# An antibody against a MoaD/ThiS family protein

A tryptophan near the C-terminus is the most distinctive residue of this site on a MoaD/ThiS family protein from Pseudomonadota. Around it lie strands and loops carrying both hydrophobic and polar side chains.

Target: MKVTVKLFALLGRYLPAGALDNAAELDVDEGATPVEVIRRLNVPEAHCHLVLINGHFVPPGERGTVRLNGNDVLAIWPPVAGG

Starting antibody Fv: VH: EVQLQQSGAELVKPGASVKLSCTASGFDLKFQAMHWVKQRPEQGLEWIGRIITLVNDIKYDPKFQGKATITADTSSNTAYLQLSSLTSEDTAVYYCARFGKFGYWGQGTTLTVSS VL: DIVLTQSQKFMSTSVGDRVSVTCKASQNVGYVLAWYQQKPGQSPKALIYSATNRHSGVPDRFTGSGSGTDFTLTISNVQSEDLAEYFCQQDYSDLVTFGGGTKLEIK

Folding the sequences together gives this model.
Amino acid sequence: MKVTVKLFALLGRYLPAGALDNAAELDVDEGATPVEVIRRLNVPEAHCHLVLINGHFVPPGERGTVRLNGNDVLAIWPPVAGG
Amino acid sequence: EVQLQQSGAELVKPGASVKLSCTASGFDLKFQAMHWVKQRPEQGLEWIGRIITLVNDIKYDPKFQGKATITADTSSNTAYLQLSSLTSEDTAVYYCARFGKFGYWGQGTTLTVSS
Amino acid sequence: DIVLTQSQKFMSTSVGDRVSVTCKASQNVGYVLAWYQQKPGQSPKALIYSATNRHSGVPDRFTGSGSGTDFTLTISNVQSEDLAEYFCQQDYSDLVTFGGGTKLEIK
Repeated sequence: MKVTVKLFALLGRYLPAGALDNAAELDVDEGATPVEVIRRLNVPEAHCHLVLINGHFVPPGERGTVRLNGNDVLAIWPPVAGG
Repeated sequence: EVQLQQSGAELVKPGASVKLSCTASGFDLKFQAMHWVKQRPEQGLEWIGRIITLVNDIKYDPKFQGKATITADTSSNTAYLQLSSLTSEDTAVYYCARFGKFGYWGQGTTLTVSS
Repeated sequence: DIVLTQSQKFMSTSVGDRVSVTCKASQNVGYVLAWYQQKPGQSPKALIYSATNRHSGVPDRFTGSGSGTDFTLTISNVQSEDLAEYFCQQDYSDLVTFGGGTKLEIK
């Protein structure tokens, strides 16, 4: 399935080459979780402070269990806002 | 129930400043992006910018940098749009909105800039 | 900036018809495209997010399709209350843009 990942501030360095602004499209396994995507991109989990799926907040305890759907947007910000 | 309640209509003189408000209920503004959009009849919808208060991340369309200032107060669950150095080009309806799965728009605030 | 073009500014149709509103992006936005309805004198209402997903409470006759650069909002079995302007919106880039809008008239 395809999802869009947005990595903001200094997390943008973990996006694959050819990303637009803060966004890249990824092919992921059906039912992938935010934690699985974060690990695949080699983003340190400690740096994932705000996590949104389609603009909706995902608390830290749910990031390893909530499942993404096709066409979902996963957006991640680090602690201490980068601009 | 989600609501975005915007402040009332404004009539102001050129050169002044105005601060519009948008109070959220039914969700916590701290964890959501809040967007501002300008609408003029023949110009359609123009994105002004957004704020995400938890991470203090504010973004503007370049057209509105220097014109618009977006702030928020999480204790009152309220976002603000300040417009400075008003001209007739600023006469419009201004919306606050959240996008995505739970997309919702405020009722709009009419701003009229008139001498 | 990602430009969204809605090539038809006005469309006229009849109750019961099927109509399609198109939106073309100047570059690939994946599936990160939304559709909004704005009835006269009202604020915009969310219809579709992520190109194909209906918002809660949106009738099944509204269908979003497409990906990448070419997107369509299809209204089947058009009703008189569908008189509105329809806008596409991309939020793929961190600089959100809207289409110019398509005004739908019902005979």

All structures were modelled, and whether a change helped or hurt binding was computed, never measured. H: and L: mark the antibody's heavy and light chains, each numbered sequentially; residues without a prefix belong to the target. Each mutant was built on the baseline, the best design so far, and compared with it.

## H:F31→V/H:R50→L/L:V32→M

H:F31 in CDR-H1 rested on F57, H:R50 grazed F8, and L:V32 in CDR-L1 lay against T4 and V73. The mutant was predicted to destabilize the complex and was dropped. The methionine traded T4 for K6, and the salt bridge from L:D91 to K6 disappeared, one plausible cost among several changes.

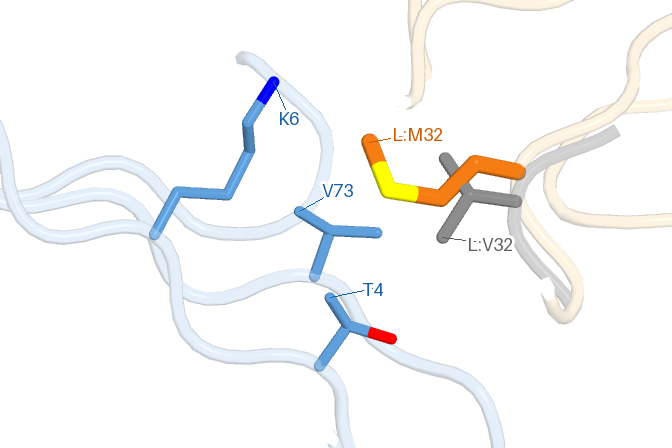
L:V32→M beside T4, K6 and V73, with the old side chain gray, the new one orange and target residues blue. Throughout, dashed lines are the polar contacts of just the one model drawn; the text goes by what most predictions agree on, which may be fewer bonds.

## L:Y92→F

In CDR-L3, L:Y92 packed against T4, L20 and A23, while its backbone hydrogen-bonded to K6. The predicted effect was positive, and this became the baseline. Phenylalanine kept the packing without the hydrogen bond, suggesting that the ring was what suited this largely nonpolar patch.

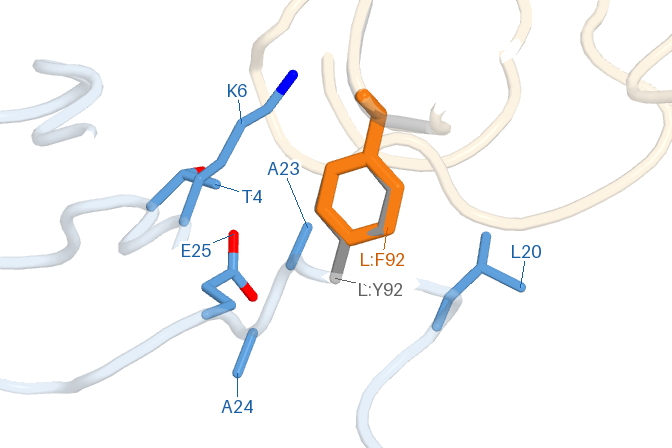
L:Y92→F with T4, K6, L20, A23 and E25.

## H:G100→Y/H:K101→E/L:S50→T

In CDR-H3, H:G100 skimmed N54 and H:K101 made a backbone hydrogen bond with it. L:S50 in CDR-L2 bonded to the backbone of N71. Together the swaps were expected to help, and all were kept. Both bonds vanished, but the tyrosine covered N54, G55 and V73, and L:D94 no longer sat near the like-charged D21. The added packing may have outweighed the losses.

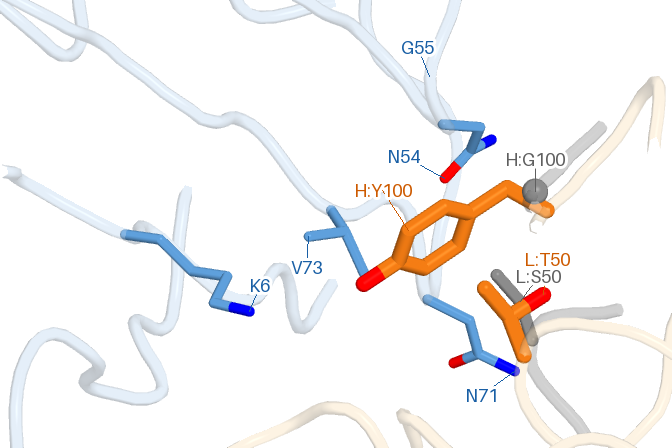
H:G100→Y and L:S50→T near N54, G55, N71 and V73.

## H:Y100→T/L:T50→N/L:L95→N

H:Y100 spanned N54, G55 and V73; L:T50 brushed N54, N71 and V73; L:L95 hardly reached D21. The predicted effect was negative, so the baseline stood. L:N50 hydrogen-bonded to N54 and N71, but H:T100 retained only N54. New polar bonds apparently could not replace the lost coverage.

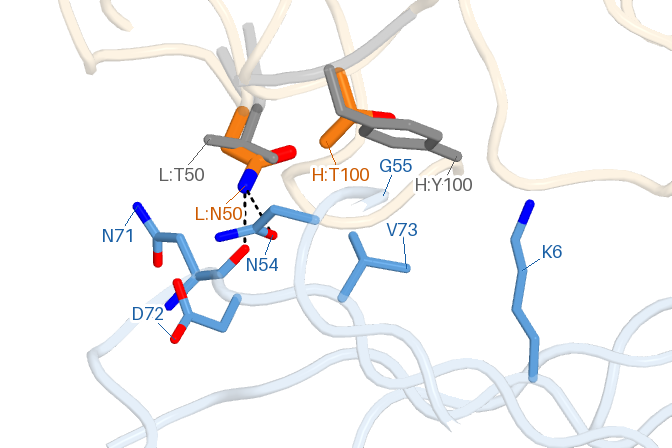
H:Y100→T and L:T50→N near N54, G55, N71 and V73.

## H:D57→S/L:V32→L/L:D91→Y/L:F92→Y

H:D57 in CDR-H2 hydrogen-bonded to W77, and L:D91 paired with K6. L:V32 and L:F92 flanked T4. This set was predicted to destabilize the complex severely and was discarded. The antibody adopted another pose, with the swapped light-chain residues at P60 and G61. Removing both aspartate anchors may have contributed.

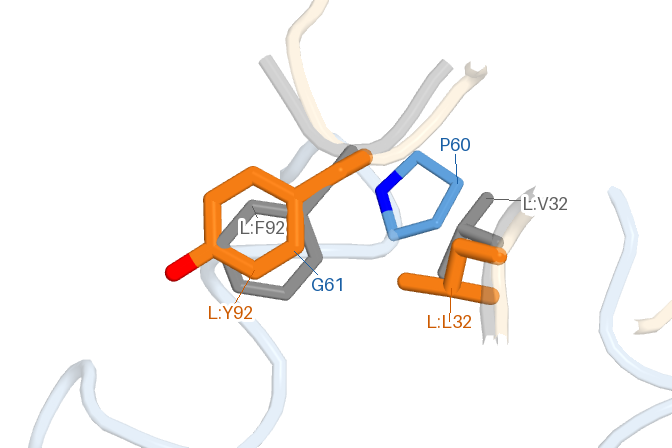
L:F92→Y and L:V32→L near P60 and G61, with the old binder laid onto the new pose.

## L:F92→Y

L:F92 sat on T4, L20 and A23. Restoring tyrosine was expected to make little difference, and phenylalanine stayed. The packing was identical, so the earlier preference for phenylalanine seemed to depend on background.

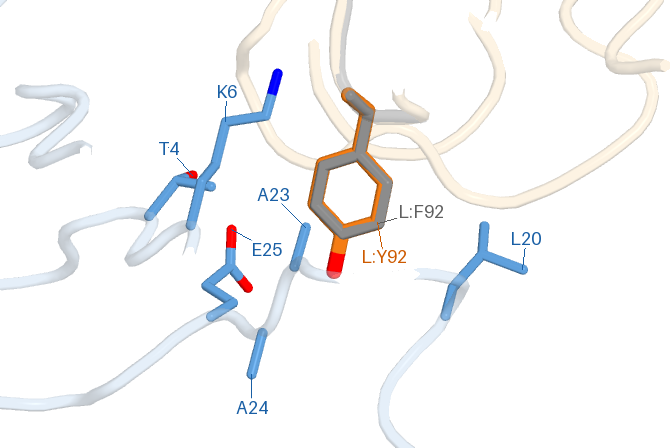
L:F92→Y with T4, K6, L20 and A23.

## L:Y49→H

The framework residue L:Y49 leaned on N54. The predicted effect was neutral, leaving the baseline unchanged. Histidine scarcely reached N54, so this contact probably contributed little.

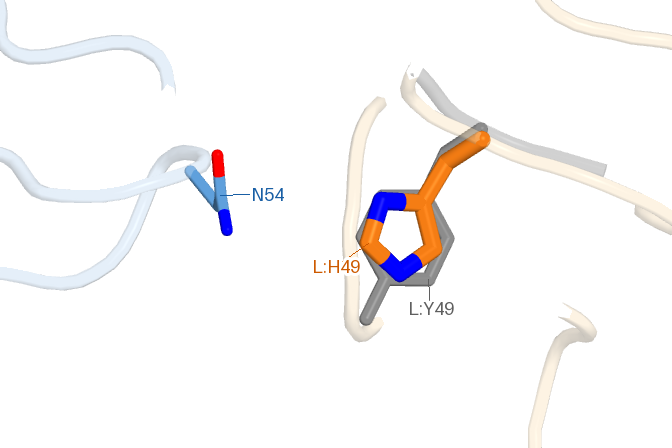
L:Y49→H beside N54.

## H:L54→F/H:N56→F/L:T50→V/L:F92→G

In CDR-H2, H:L54 touched L50 and H:N56 grazed V80. L:T50 lay loosely by N71, and L:F92 covered T4, L20 and A23. The combination was expected to hurt and was set aside. The new phenylalanines added packing on H49 and V80, and valine met N71, but glycine left the L20 patch almost bare, a likely cost.

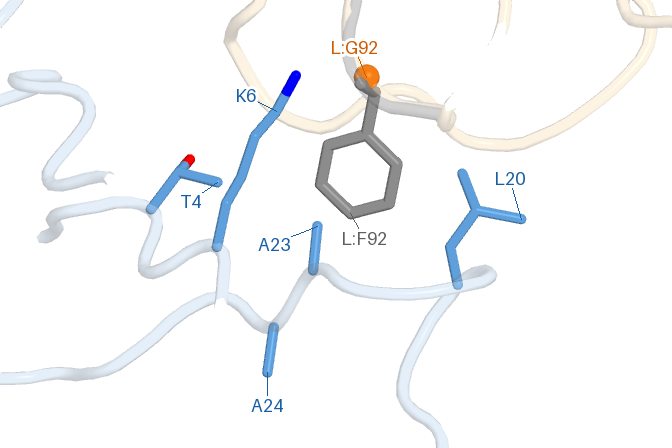
L:F92→G with T4, L20 and A23.

## H:F31→Y/H:V55→F/L:Y49→H

H:F31 contacted F57, H:V55 nestled against L50 and W77, and L:Y49 met N54. The predicted effect was strongly negative, and nothing was kept. H:F55 added H49, but H:D57 lost its packing on W77 and H:Y100 left G55. The larger ring may have displaced other parts of the interface.

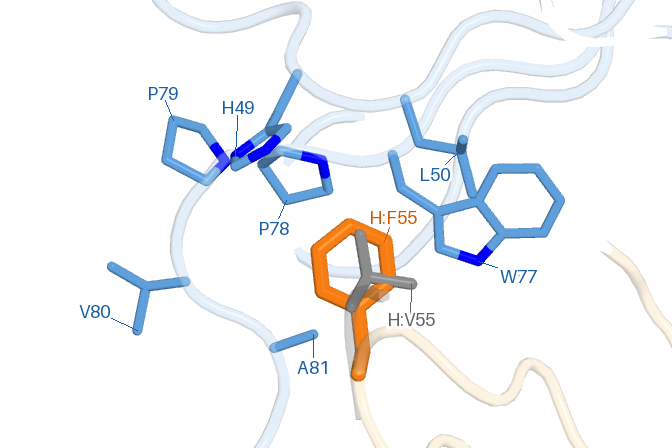
H:V55→F among H49, L50 and W77.

## L:V32→Y

L:V32 fitted against T4 and V73. This lone swap was predicted to destabilize the complex greatly, so valine remained. The pose changed, placing the tyrosine on P60. Mutants with methionine or leucine here had also fared badly, consistent with room for only a small side chain.

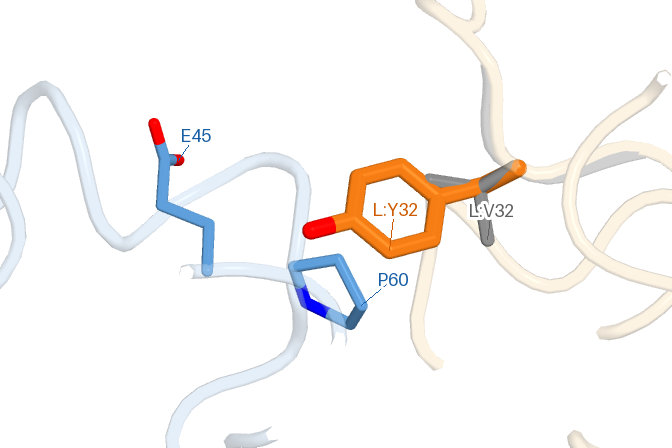
L:V32→Y near E45 and P60, with the old binder laid onto the new pose.

## H:Y100→V

H:Y100 lay across N54, G55 and V73. Valine was expected to hurt badly and was not adopted. It touched only N54, and L:Y49 lost its packing there. Made alone, this swap showed the tyrosine's importance, probably through its reach to G55 and V73.

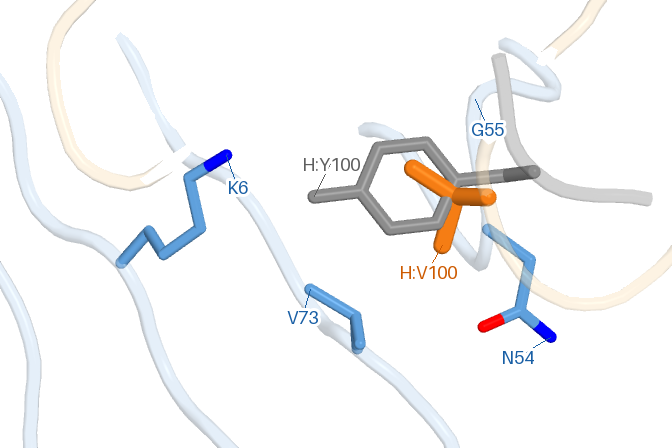
H:Y100→V with N54, G55 and V73.

## H:F31→P/H:Q32→N/H:I52→W/L:S93→G

H:F31 rested on F57, H:Q32 skimmed G55, H:I52 packed against W77, and L:S93 touched D21. The predicted effect was sharply negative, and the baseline held. The model could not place the antibody reliably, so no contacts explained the result.

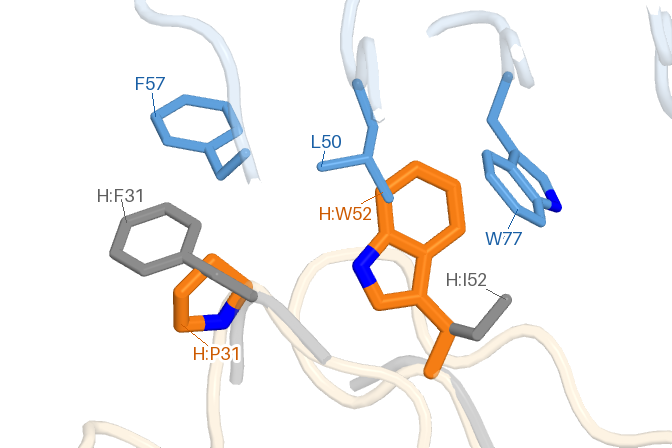
H:I52→W and H:F31→P near L50, F57 and W77, with the mutant laid onto the earlier design's pose.

## H:Y100→F/H:E101→S/L:Y31→W/L:F92→L

H:Y100 covered N54, G55 and V73, while H:E101 only brushed N54. L:Y31 touched K2 and N71, and L:F92 met T4, L20 and A23. The mutant was predicted to destabilize the complex markedly and was dropped. Serine bonded to N54 and tryptophan reached E25, but leucine lost T4, and H:F100 lost G55 and V73. Even an aromatic ring at H:100 may therefore need the hydroxyl, though this swap was not isolated.

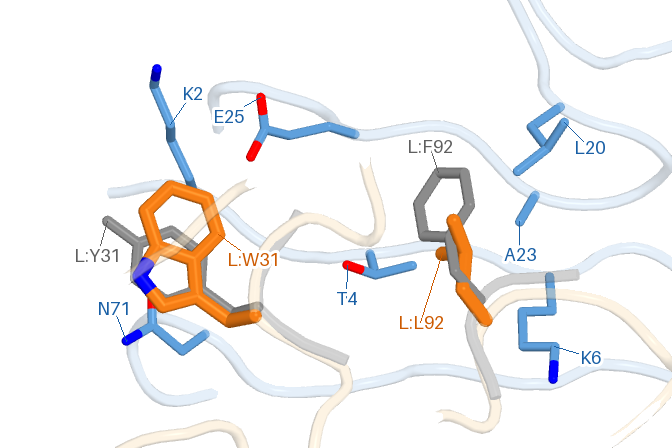
L:F92→L and L:Y31→W with K2, T4, L20, A23, E25 and N71.

## H:V55→Y/L:Y49→W/L:D91→N/L:S93→P

H:V55 adjoined L50 and W77, L:Y49 touched N54, L:D91 held K6, and L:S93 met D21. These swaps were expected to hurt severely, and none was retained. No dependable pose emerged; crowding at W77 and the missing charge opposite K6 remained only guesses.

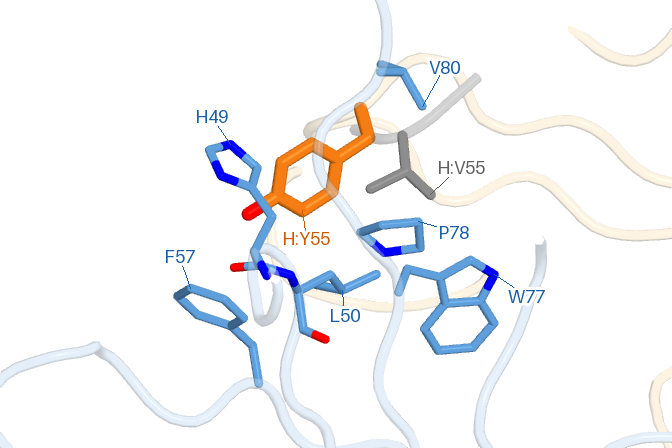
H:V55→Y with H49, L50, F57 and W77.

## H:D57→N/L:G30→L/L:Y31→F/L:D91→L

H:D57 bonded to W77 and L:D91 to K6. L:G30 grazed E25, and L:Y31 lay on K2 and N71. The predicted effect was negative, so the baseline stayed. L:L30 gained T4 and E25, while L:F31 lost K2. Asparagine nearly let go of W77, and L:L91 kept the backbone bond to K6 but could form no salt bridge. The aspartates' carboxylates were probably missed.

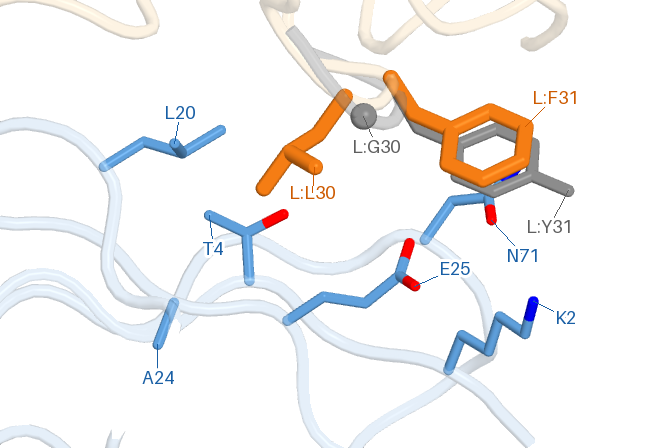
L:Y31→F and L:G30→L near K2, T4, E25 and N71.

## H:A33→L/L:Y31→F/L:T52→S/L:S93→T

H:A33 in CDR-H1 had no lasting target contact. L:Y31 touched K2 and N71, L:T52 hydrogen-bonded to N71, and L:S93 met D21. The mutant was predicted to stabilize the complex and became the baseline. Leucine reached W77, threonine added L20, and H:I52 gained L50. Phenylalanine kept the tyrosine's partners, while serine lost the N71 bond. Extra hydrophobic packing was a likely benefit, although no swap could be credited alone.

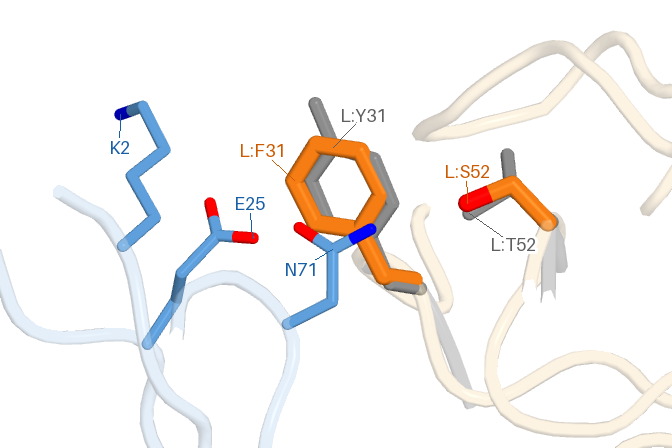
L:Y31→F and L:T52→S with K2, E25 and N71.

## H:F31→I

H:F31 packed against F57. Isoleucine was expected neither to help nor to hurt, and was not kept. It still touched F57, suggesting that this contact did not require an aromatic ring.

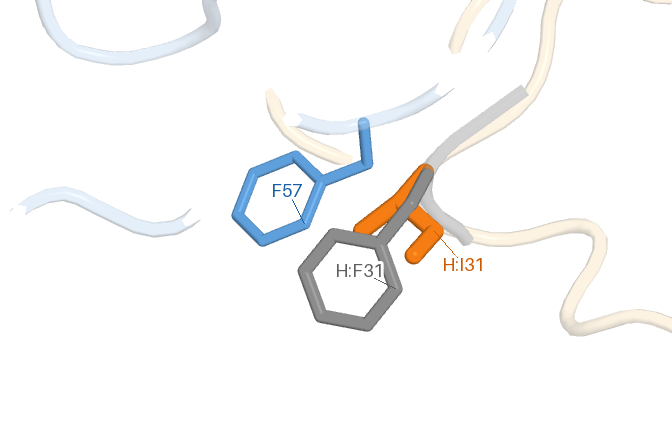
H:F31→I beside F57.

## H:F31→Y

H:F31 again started on F57. The predicted effect was negligible, and the baseline remained. Tyrosine preserved that contact, though L:Y49 and L:T50 lost their packing on N54 and N71. This tolerance, like that for L:Y49→H, pointed indirectly to H:V55→F as the trouble in their earlier combination.

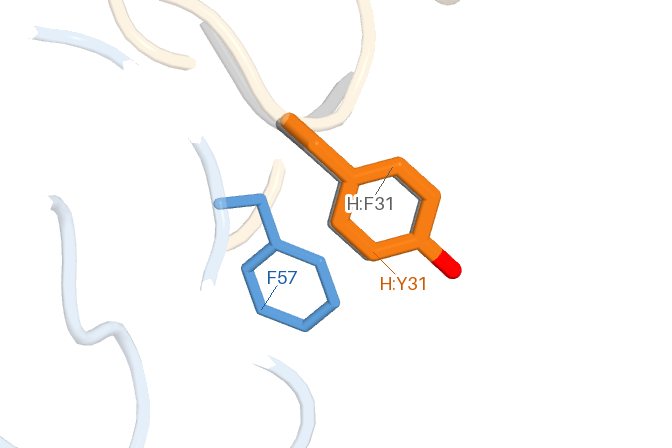
H:F31→Y beside F57.

## What the predictions favored

The best design carried H:A33→L/H:G100→Y/H:K101→E/L:Y31→F/L:S50→T/L:T52→S/L:Y92→F/L:S93→T. It was predicted to form a far more stable complex than the start, with a confidently modelled interface.

Final antibody Fv: VH: EVQLQQSGAELVKPGASVKLSCTASGFDLKFQLMHWVKQRPEQGLEWIGRIITLVNDIKYDPKFQGKATITADTSSNTAYLQLSSLTSEDTAVYYCARFYEFGYWGQGTTLTVSS VL: DIVLTQSQKFMSTSVGDRVSVTCKASQNVGFVLAWYQQKPGQSPKALIYTASNRHSGVPDRFTGSGSGTDFTLTISNVQSEDLAEYFCQQDFTDLVTFGGGTKLEIK

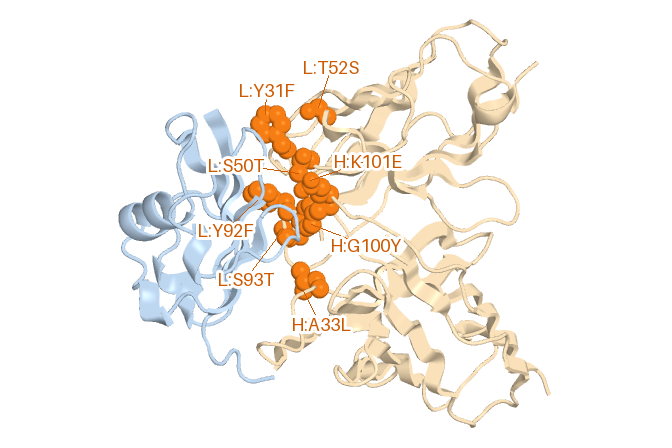
The final complex, with the target pale blue, the binder pale orange and side chains that differ from the start as orange spheres.

The predictions favored aliphatic side chains around W77 and L50, supplied by H:L33, H:I52, H:L54 and H:V55, with H:D57 hydrogen-bonding to W77. On the light chain, they favored aspartate at L:91 opposite K6 and an aromatic ring at L:92 over T4, L20 and A23. These preferences rested largely on combined swaps.

The clearest single-swap evidence favored tyrosine at H:100, across N54, G55 and V73, and compact valine at L:32, against T4 and V73. H:31 and L:49 were more forgiving.

The changes to avoid were enlarging L:32, shortening H:100 and, less certainly, placing aromatics at H:55 or removing the aspartates that held W77 and K6. Extra contacts elsewhere did not make up for such changes in the models.